The target, an ASCH domain-containing protein from Lewinellaceae, has the sequence: MSKAASILPIPVKRESFDAILAGTKKEEYRAFSPFWISRLATVNDQGEIESLREYDIVRFRHGSSSNSRIMDVEFKKIVIEEYTDEPEDSEERYGFAIILGEVLQTENV

The binder is a nanobody of 114 residues, numbered sequentially along the chain, and its starting sequence is: DVQLQESGGGLVQAGGSLRLSCAASGSRLTDHSVGWWRQAPGKEREFVARIFRTGIKLLADSVKGRFTISIDSAENTLALQMNRLKPEDTAVYYCFAIRGRSYWGQGTQVTVSS

Computed backbone of the complex, before any changes:
Amino acid sequence: MSKAASILPIPVKRESFDAILAGTKKEEYRAFSPFWISRLATVNDQGEIESLREYDIVRFRHGSSSNSRIMDVEFKKIVIEEYTDEPEDSEERYGFAIILGEVLQTENV
Amino acid sequence: DVQLQESGGGLVQAGGSLRLSCAASGSRLTDHSVGWWRQAPGKEREFVARIFRTGIKLLADSVKGRFTISIDSAENTLALQMNRLKPEDTAVYYCFAIRGRSYWGQGTQVTVSS
Repeated sequence: MSKAASILPIPVKRESFDAILAGTKKEEYRAFSPFWISRLATVNDQGEIESLREYDIVRFRHGSSSNSRIMDVEFKKIVIEEYTDEPEDSEERYGFAIILGEVLQTENV
Repeated sequence: DVQLQESGGGLVQAGGSLRLSCAASGSRLTDHSVGWWRQAPGKEREFVARIFRTGIKLLADSVKGRFTISIDSAENTLALQMNRLKPEDTAVYYCFAIRGRSYWGQGTQVTVSS
């Protein structure tokens, strides 16, 4: 039996959903927060970010649960980005970028 | 104001180890995002390692697995343990502490001979 695909679920607003669907937005950003660190990175026993996780699919969801639009997009990679327009002393100097590939399938779109 | 003073630099042969220390006064290091940058002659400053105020640590890819960063809160010191040193690690190493304002030490020279 083949291994089941690993899925990164991400709720998004209408504008982001539409831009990703249209292919004009190829990256999705998330803050360098404890929640996103736990989902996007592994942390070793010393508290160090050890690696960035890999997925097969990013599953974007927009709308209410009864009418949600769903879009599965090829996962390429996660990178940690430095935002050089932020001051060096900003905690927002770093964030995650989720690099996207092709739209693979859609539901209720 | 926070004052930072690095120590522990020196000359070491490739493959060796050094432990850098950064003593802080004027404020608690645990209240800051803290870390190390380095600068080799004629090059731009290069990020080495950082501890965010959440306690999460980020290390540059070039030093992952070889360097570790830690705070001794009792002594109010930041440490950088550097193992398996390479000539490419030769630089002046600066500690920094950031909370609104940024503070930097004067630097300590690390020289790795081949």

No assay stands behind this account: the structures and every effect on binding are computed by a model, not measured.

The site on the target combines two kinds of surface. One is acidic, formed by E88, D89 and E91 with E48 nearby. The other is greasy, formed by F32, P34, I37, V43, I49, I80 and Y94. In the starting design, CDR2 of the nanobody does most of the work. Its R50 forms a salt bridge with target E91, F52 packs against F32 and Y94, I56 sits on I37, V43 and I49, and L58 lies on Y94. K57 pairs backbone to backbone with G47 and I49, while its side chain hydrogen-bonds to the backbone of Q46. L59 rests on E48, and from CDR3, I98 covers D89. Each mutant below is made from the best design so far and compared with it.

The first mutant is F52Y+R53N, two neighbouring mutations in CDR2. F52 packs on target F32 and Y94, whereas R53 only grazes E91. Predicted affinity is lower, and the starting design is kept. The model gives no reliable placement for either new side chain, so the contacts cannot explain the loss; one possibility is that the added hydroxyl of Y52 sits poorly among aromatic neighbours.

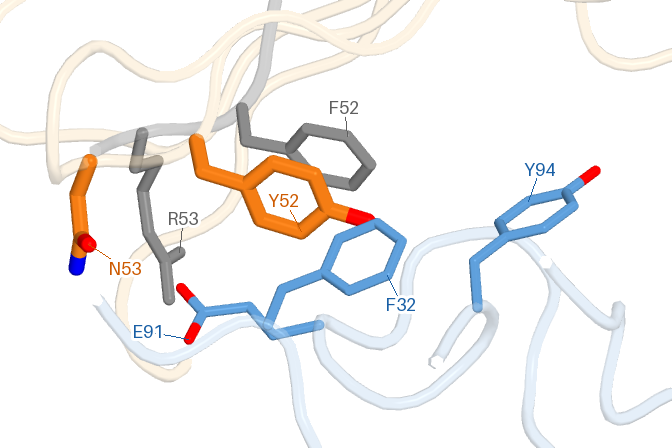
Close-up of F52Y+R53N, with the old side chains in gray, the new ones in orange and target residues F32, E91 and Y94 in blue. Only one of the repeated predictions is pictured each time, with dashes for its possible hydrogen bonds; the text counts only contacts that most of the models share.

G100H places an imidazole in CDR3, where G100 has only a marginal contact with target D89. The predicted affinity is essentially unchanged, and the starting design stays in place. H100 finds no lasting contact with the target, which is consistent with a side chain that points to little of consequence.

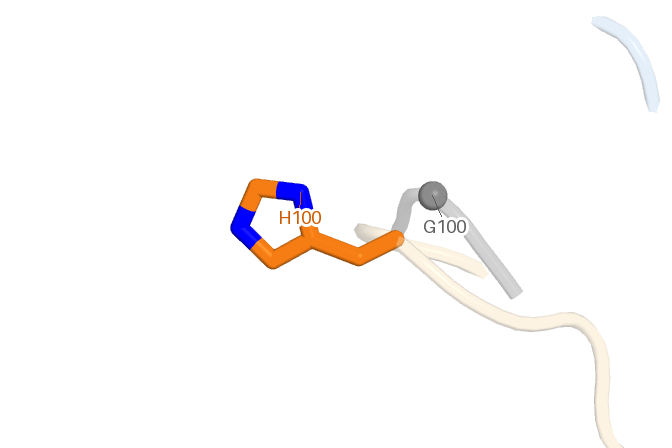
Close-up of G100H, the old binder laid onto the new pose, with no target residue close enough to be drawn.

R53N+R101N removes two positive charges, one from CDR2 and one from CDR3. R53 lies at the edge of target E91, and R101 has no steady partner. The model sees no real difference in affinity, so nothing is carried forward. Neither asparagine holds a stable contact, though the binder's T54 now packs on P34. Since R53N is tolerated here, F52Y is the likelier burden in the first mutant, though this remains an inference.

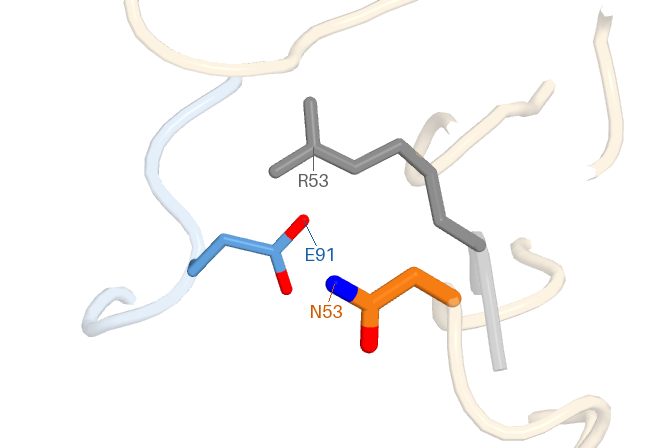
Close-up of the R53N mutation, with target residue E91 drawn.

S33H+F52K joins a mutation in CDR1 to one in CDR2. S33 makes slight contact with target E91, and F52 packs on F32 and Y94. The pair is expected to hurt binding, and the best design so far does not change. Neither new side chain is placed with confidence. A charged lysine is probably a poor substitute for phenylalanine beside two aromatic residues, but the pair does not show which mutation matters.

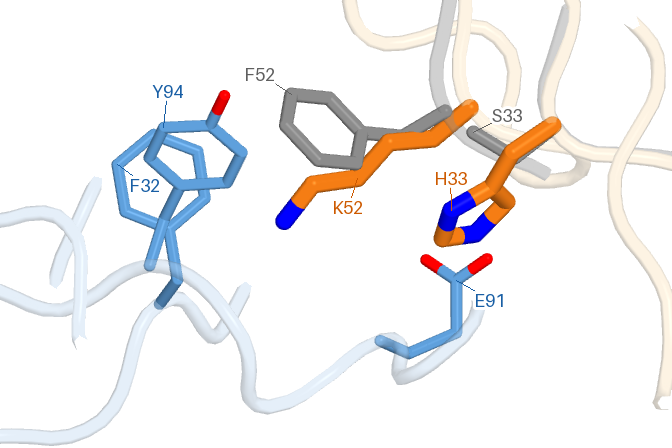
Close-up of S33H+F52K, the mutant laid onto the earlier design's pose, with target residues F32, E91 and Y94 drawn.

S33N+G55K changes the same CDR1 position, beside E91, and a CDR2 glycine that lies close to target G47 without much contact. Predicted affinity stays about level, and the mutant is not adopted. N33 makes no steady contact and K55 remains only at the fringe of G47, so the interface gains and loses little.

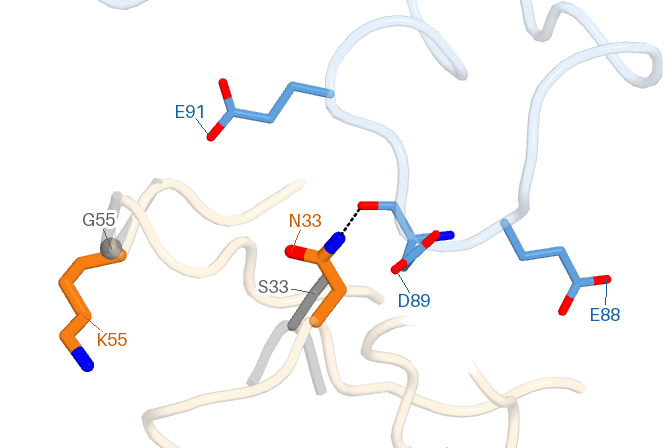
Close-up of S33N+G55K, with target residues E88, D89 and E91 drawn.

S33H is now tested alone, replacing the small serine near target E91 with an imidazole ring. It is predicted to bind less well, and the best design so far stands. The ring has no dependable position in the model, so the contacts leave the cause open. The result does show that S33H is enough by itself to lower the prediction, whatever F52K contributes in the earlier pair.

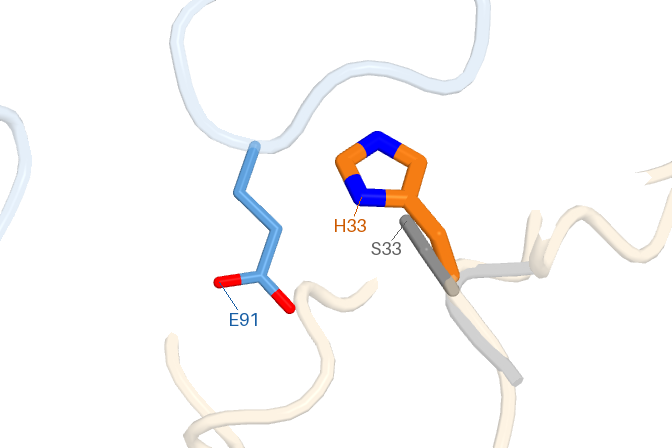
Close-up of S33H, with target residue E91 drawn.

S33K+I98R puts two positive charges near the acidic patch. S33 touches E91 lightly, and I98 in CDR3 packs on target D89. The mutant is expected to hurt binding and is set aside. Neither side chain is modelled confidently. Opposite charge alone evidently does not secure a predicted gain here, perhaps because these long, flexible chains are costly to hold in place.

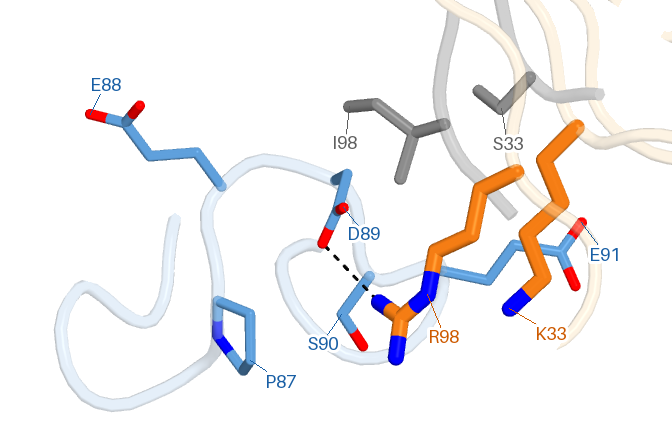
Close-up of S33K+I98R, with target residues P87, E88, D89, S90 and E91 drawn.

S33I exchanges the same serine, with its slight contact to E91, for a branched hydrophobic residue. Predicted affinity is higher, and S33I is carried forward. I33 packs on target D89, while elsewhere the binder's R53 forms a salt bridge with D89 and S102 hydrogen-bonds to E88. The likely reason is that isoleucine fills space the serine leaves empty.

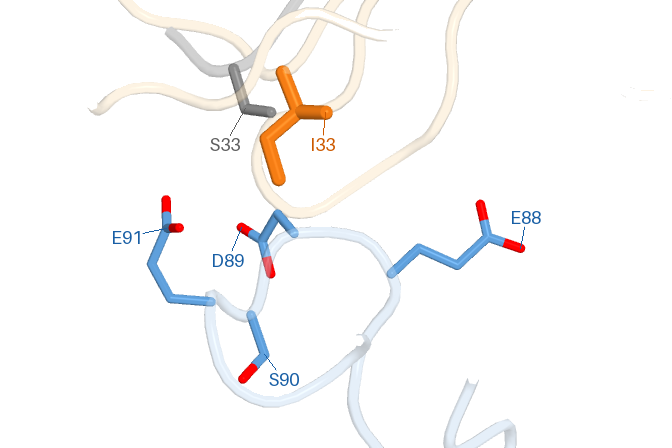
Close-up of S33I, with target residues E88, D89, S90 and E91 drawn.

I33T+K57Q works on this new background. I33 packs on target D89; K57 hydrogen-bonds to the backbone of Q46, pairs with the backbones of G47 and I49, and covers G47 and E48. The double mutant has a lower predicted affinity, so I33 and K57 stay. T33 hydrogen-bonds to E91, and Q57 keeps every listed contact of the lysine. Elsewhere the binder's R45 gains a salt bridge with E88, but R53 loses its own with D89, and I98 no longer packs on E88. The smaller, more polar T33 may cover the site less well, although the loss of lysine's charge near E48 could also count.

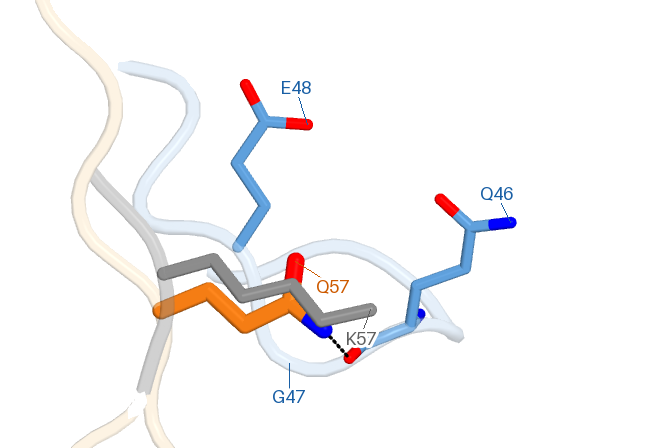
Close-up of the K57Q mutation, with target residues Q46, G47 and E48 drawn.

F52W+L58V alters two hydrophobic residues of CDR2. F52 packs on target F32 and Y94, and L58 on I80 and Y94. Predicted affinity is much lower, and the mutant is dropped. Neither new side chain has a trustworthy pose. One mutation adds bulk and the other removes it, so a poorer fit against the greasy surface is plausible, but the two effects cannot be separated.

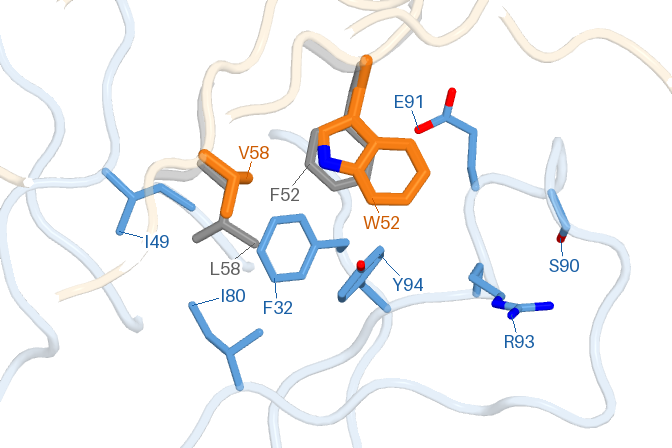
Close-up of F52W+L58V, the mutant laid onto the earlier design's pose, with target residues F32, I49, I80, S90, E91, R93 and Y94 drawn.

L59Y+I98V pairs a CDR2 mutation with one in CDR3. L59 packs on target E48, and I98 on E88 and D89. The model expects a large loss of affinity, and the best design so far is retained. It gives no clear placement for Y59 or V98, so the contacts do not say which change is to blame.

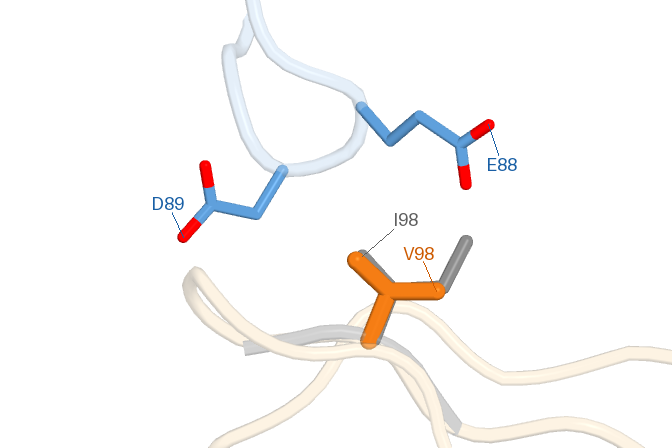
Close-up of the I98V mutation, the mutant laid onto the earlier design's pose, with target residues E88 and D89 drawn.

R53Y+I98N again joins the two loops. R53 forms a salt bridge with target D89 and hydrogen-bonds to its backbone, while I98 packs on E88 and D89. Predicted affinity is much higher, and both mutations are carried forward. Y53 packs on E91. N98 packs on D89 and hydrogen-bonds to both its side chain and its backbone. The binder's W37 also packs on E88 and hydrogen-bonds to its backbone. A polar amide probably suits D89 better than an aliphatic chain does, but the gain belongs to the pair.

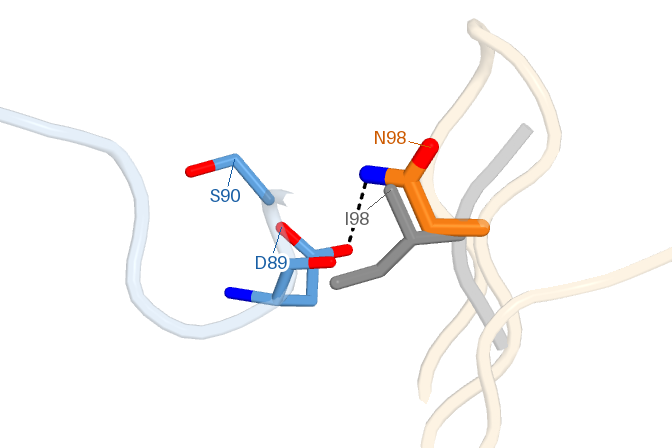
Close-up of the I98N mutation, the old binder laid onto the new pose, with target residues D89 and S90 drawn.

R50H tests a central CDR2 residue. In the best design so far, R50 hydrogen-bonds to the backbones of target E88 and S90 and packs on Y94. The mutation is expected to hurt, and R50 is kept. H50 still reaches the backbone of E88 and still packs on Y94, but the bond to S90 is gone. Histidine is shorter and offers fewer hydrogen-bonding groups, which likely explains the missing contact.

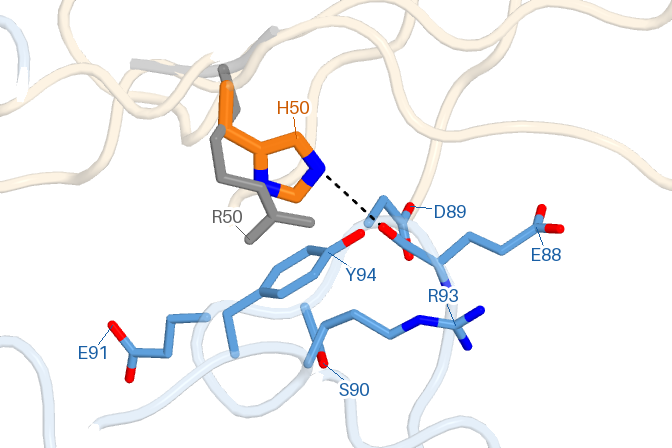
Close-up of R50H, with target residues E88, D89, S90, E91, R93 and Y94 drawn.

L59Y now appears without a partner, at the position where L59 packs on target E48. Alone, it brings a much lower predicted affinity, and L59 remains. Y59 in fact keeps the packing on E48 and adds a hydrogen bond to it, yet K57 loses its backbone pairing with I49. The bulkier ring may disturb the neighbouring strand-like contact. L59Y could therefore account for much of the loss seen with L59Y+I98V, which leaves I98V unjudged.

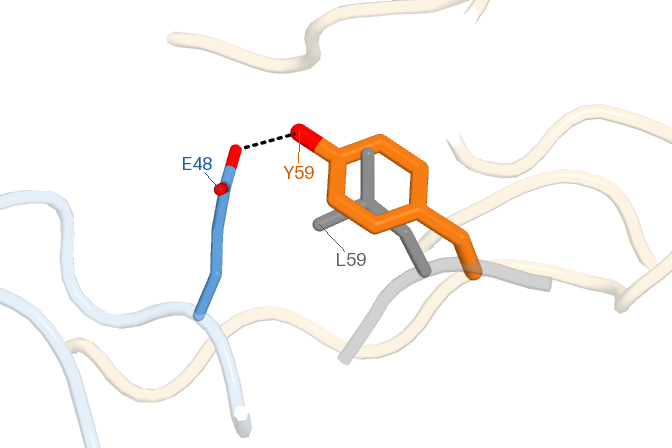
Close-up of L59Y, with target residue E48 drawn.

F52M+G55R returns to the tip of CDR2. F52 now packs on target F32 only, and G55 lies loosely near G47. Predicted affinity is higher, and the best design so far takes on both mutations. M52 still packs on F32, and R55 makes only passing contact with Q46 and G47. The clearest change is at Y53, which gains a hydrogen bond to the backbone of F32 and packing on S33 and P34, while I56 gives up I37 and L58 gives up I80. The slimmer, flexible methionine may let the loop resettle, but the share of each mutation is unknown.

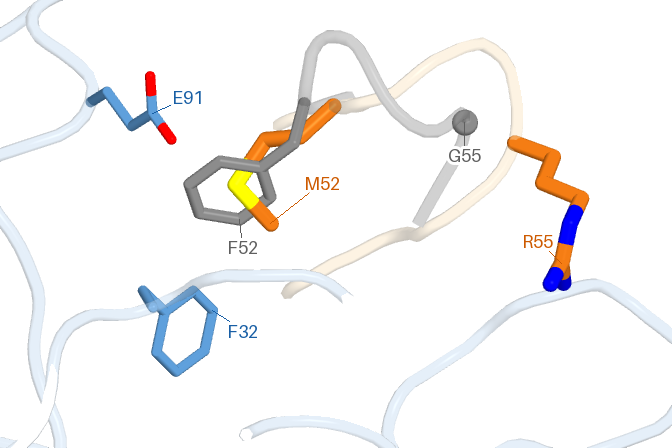
Close-up of F52M+G55R, with target residues F32 and E91 drawn.

R50K+S102T makes two conservative changes. R50 hydrogen-bonds to the backbones of target E88 and S90 and packs on Y94; S102, in CDR3, hydrogen-bonds to D89. Predicted affinity is much lower, and neither mutation is kept. The model places neither side chain reliably. Lysine keeps the charge but has fewer hydrogen-bonding groups than arginine, a plausible handicap, though S102T may share the blame.

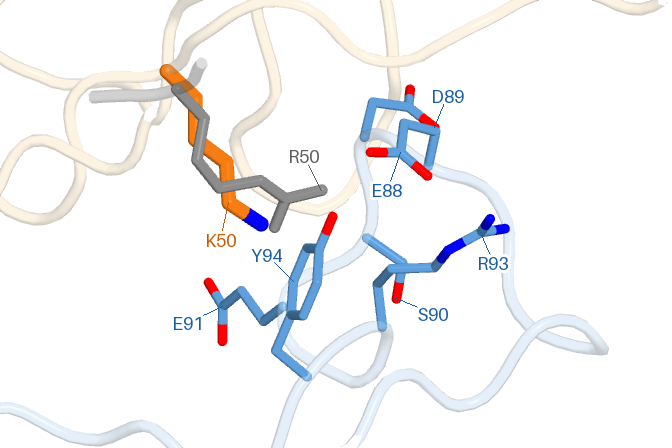
Close-up of the R50K mutation, with target residues E88, D89, S90, E91, R93 and Y94 drawn.

Y53F+S102N removes one hydroxyl from CDR2 and enlarges a CDR3 residue. Y53 hydrogen-bonds to target E91 and to the backbone of F32, and packs on S33, P34 and E91; S102 hydrogen-bonds to D89. The pair is expected to hurt badly, and the best design so far is left unaltered. F53 packs on F32, S33, P34 and I37 but has no hydroxyl with which to bond. N102 keeps its bond to D89, while N98 loses one to the same residue and W37 loses its bond to the backbone of E88. The missing hydroxyl is a likely contributor, though not an isolated one.

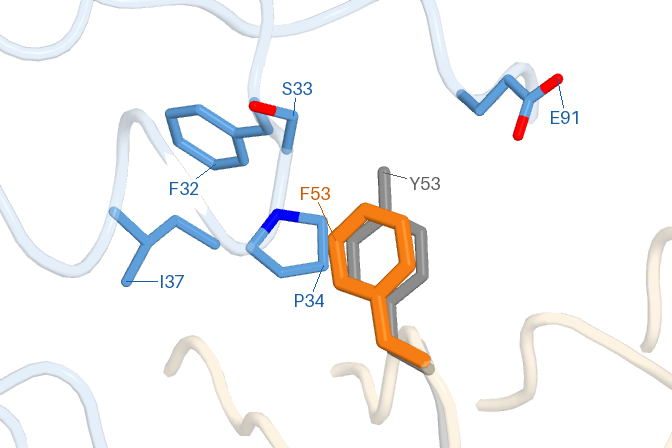
Close-up of the Y53F mutation, with target residues F32, S33, P34, I37 and E91 drawn.

That is the last mutant, and the overall best is the starting nanobody with S33I, F52M, R53Y, G55R and I98N. Its predicted affinity is far higher than that of the starting design, and its modelled interface is confident. The full sequence is: DVQLQESGGGLVQAGGSLRLSCAASGSRLTDHIVGWWRQAPGKEREFVARIMYTRIKLLADSVKGRFTISIDSAENTLALQMNRLKPEDTAVYYCFANRGRSYWGQGTQVTVSS

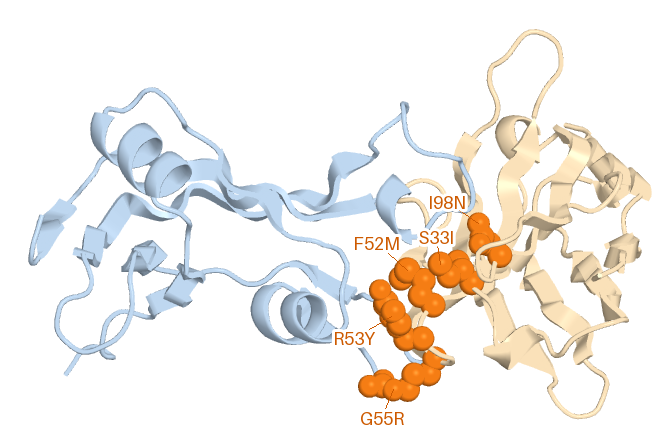
The whole final complex, with the target in pale blue, the binder in pale orange and the side chains that differ from the start as orange spheres.

What the predictions favor for this target is a binder that meets its two surfaces in different ways. Against the acidic residues E88, D89 and E91, they favor well-placed hydrogen bonds over added charge. R50 should stay arginine: histidine lowers the prediction by itself, and lysine does so in a pair. N98 and S102 both bond to D89, and the framework residues W37, R45 and W104 support this side. Position 33 favors isoleucine, since histidine alone is worse, lysine and threonine are worse in pairs, and asparagine brings no gain.

Against the greasy surface, CDR2 needs side chains that fit closely. Position 52 packs on F32 and appears to accept methionine, whereas tyrosine, lysine and tryptophan all occur in losing pairs. Position 53 seems to want tyrosine, whose ring packs on P34 while its hydroxyl can bond; phenylalanine fares badly, though only alongside S102N. I56 and L58 supply further hydrophobic cover, and L58V is best avoided, with the caution that it is tried only together with F52W.

At the edge, K57 pairs with the backbones of G47 and I49, and L59 should remain leucine, because tyrosine there is costly even alone. Position 55 tolerates a long basic side chain but shows no strong contact. The broader lesson is that an extra hydrogen bond is no guarantee of a better prediction: Y59 gains one with E48, and the design still falls far behind.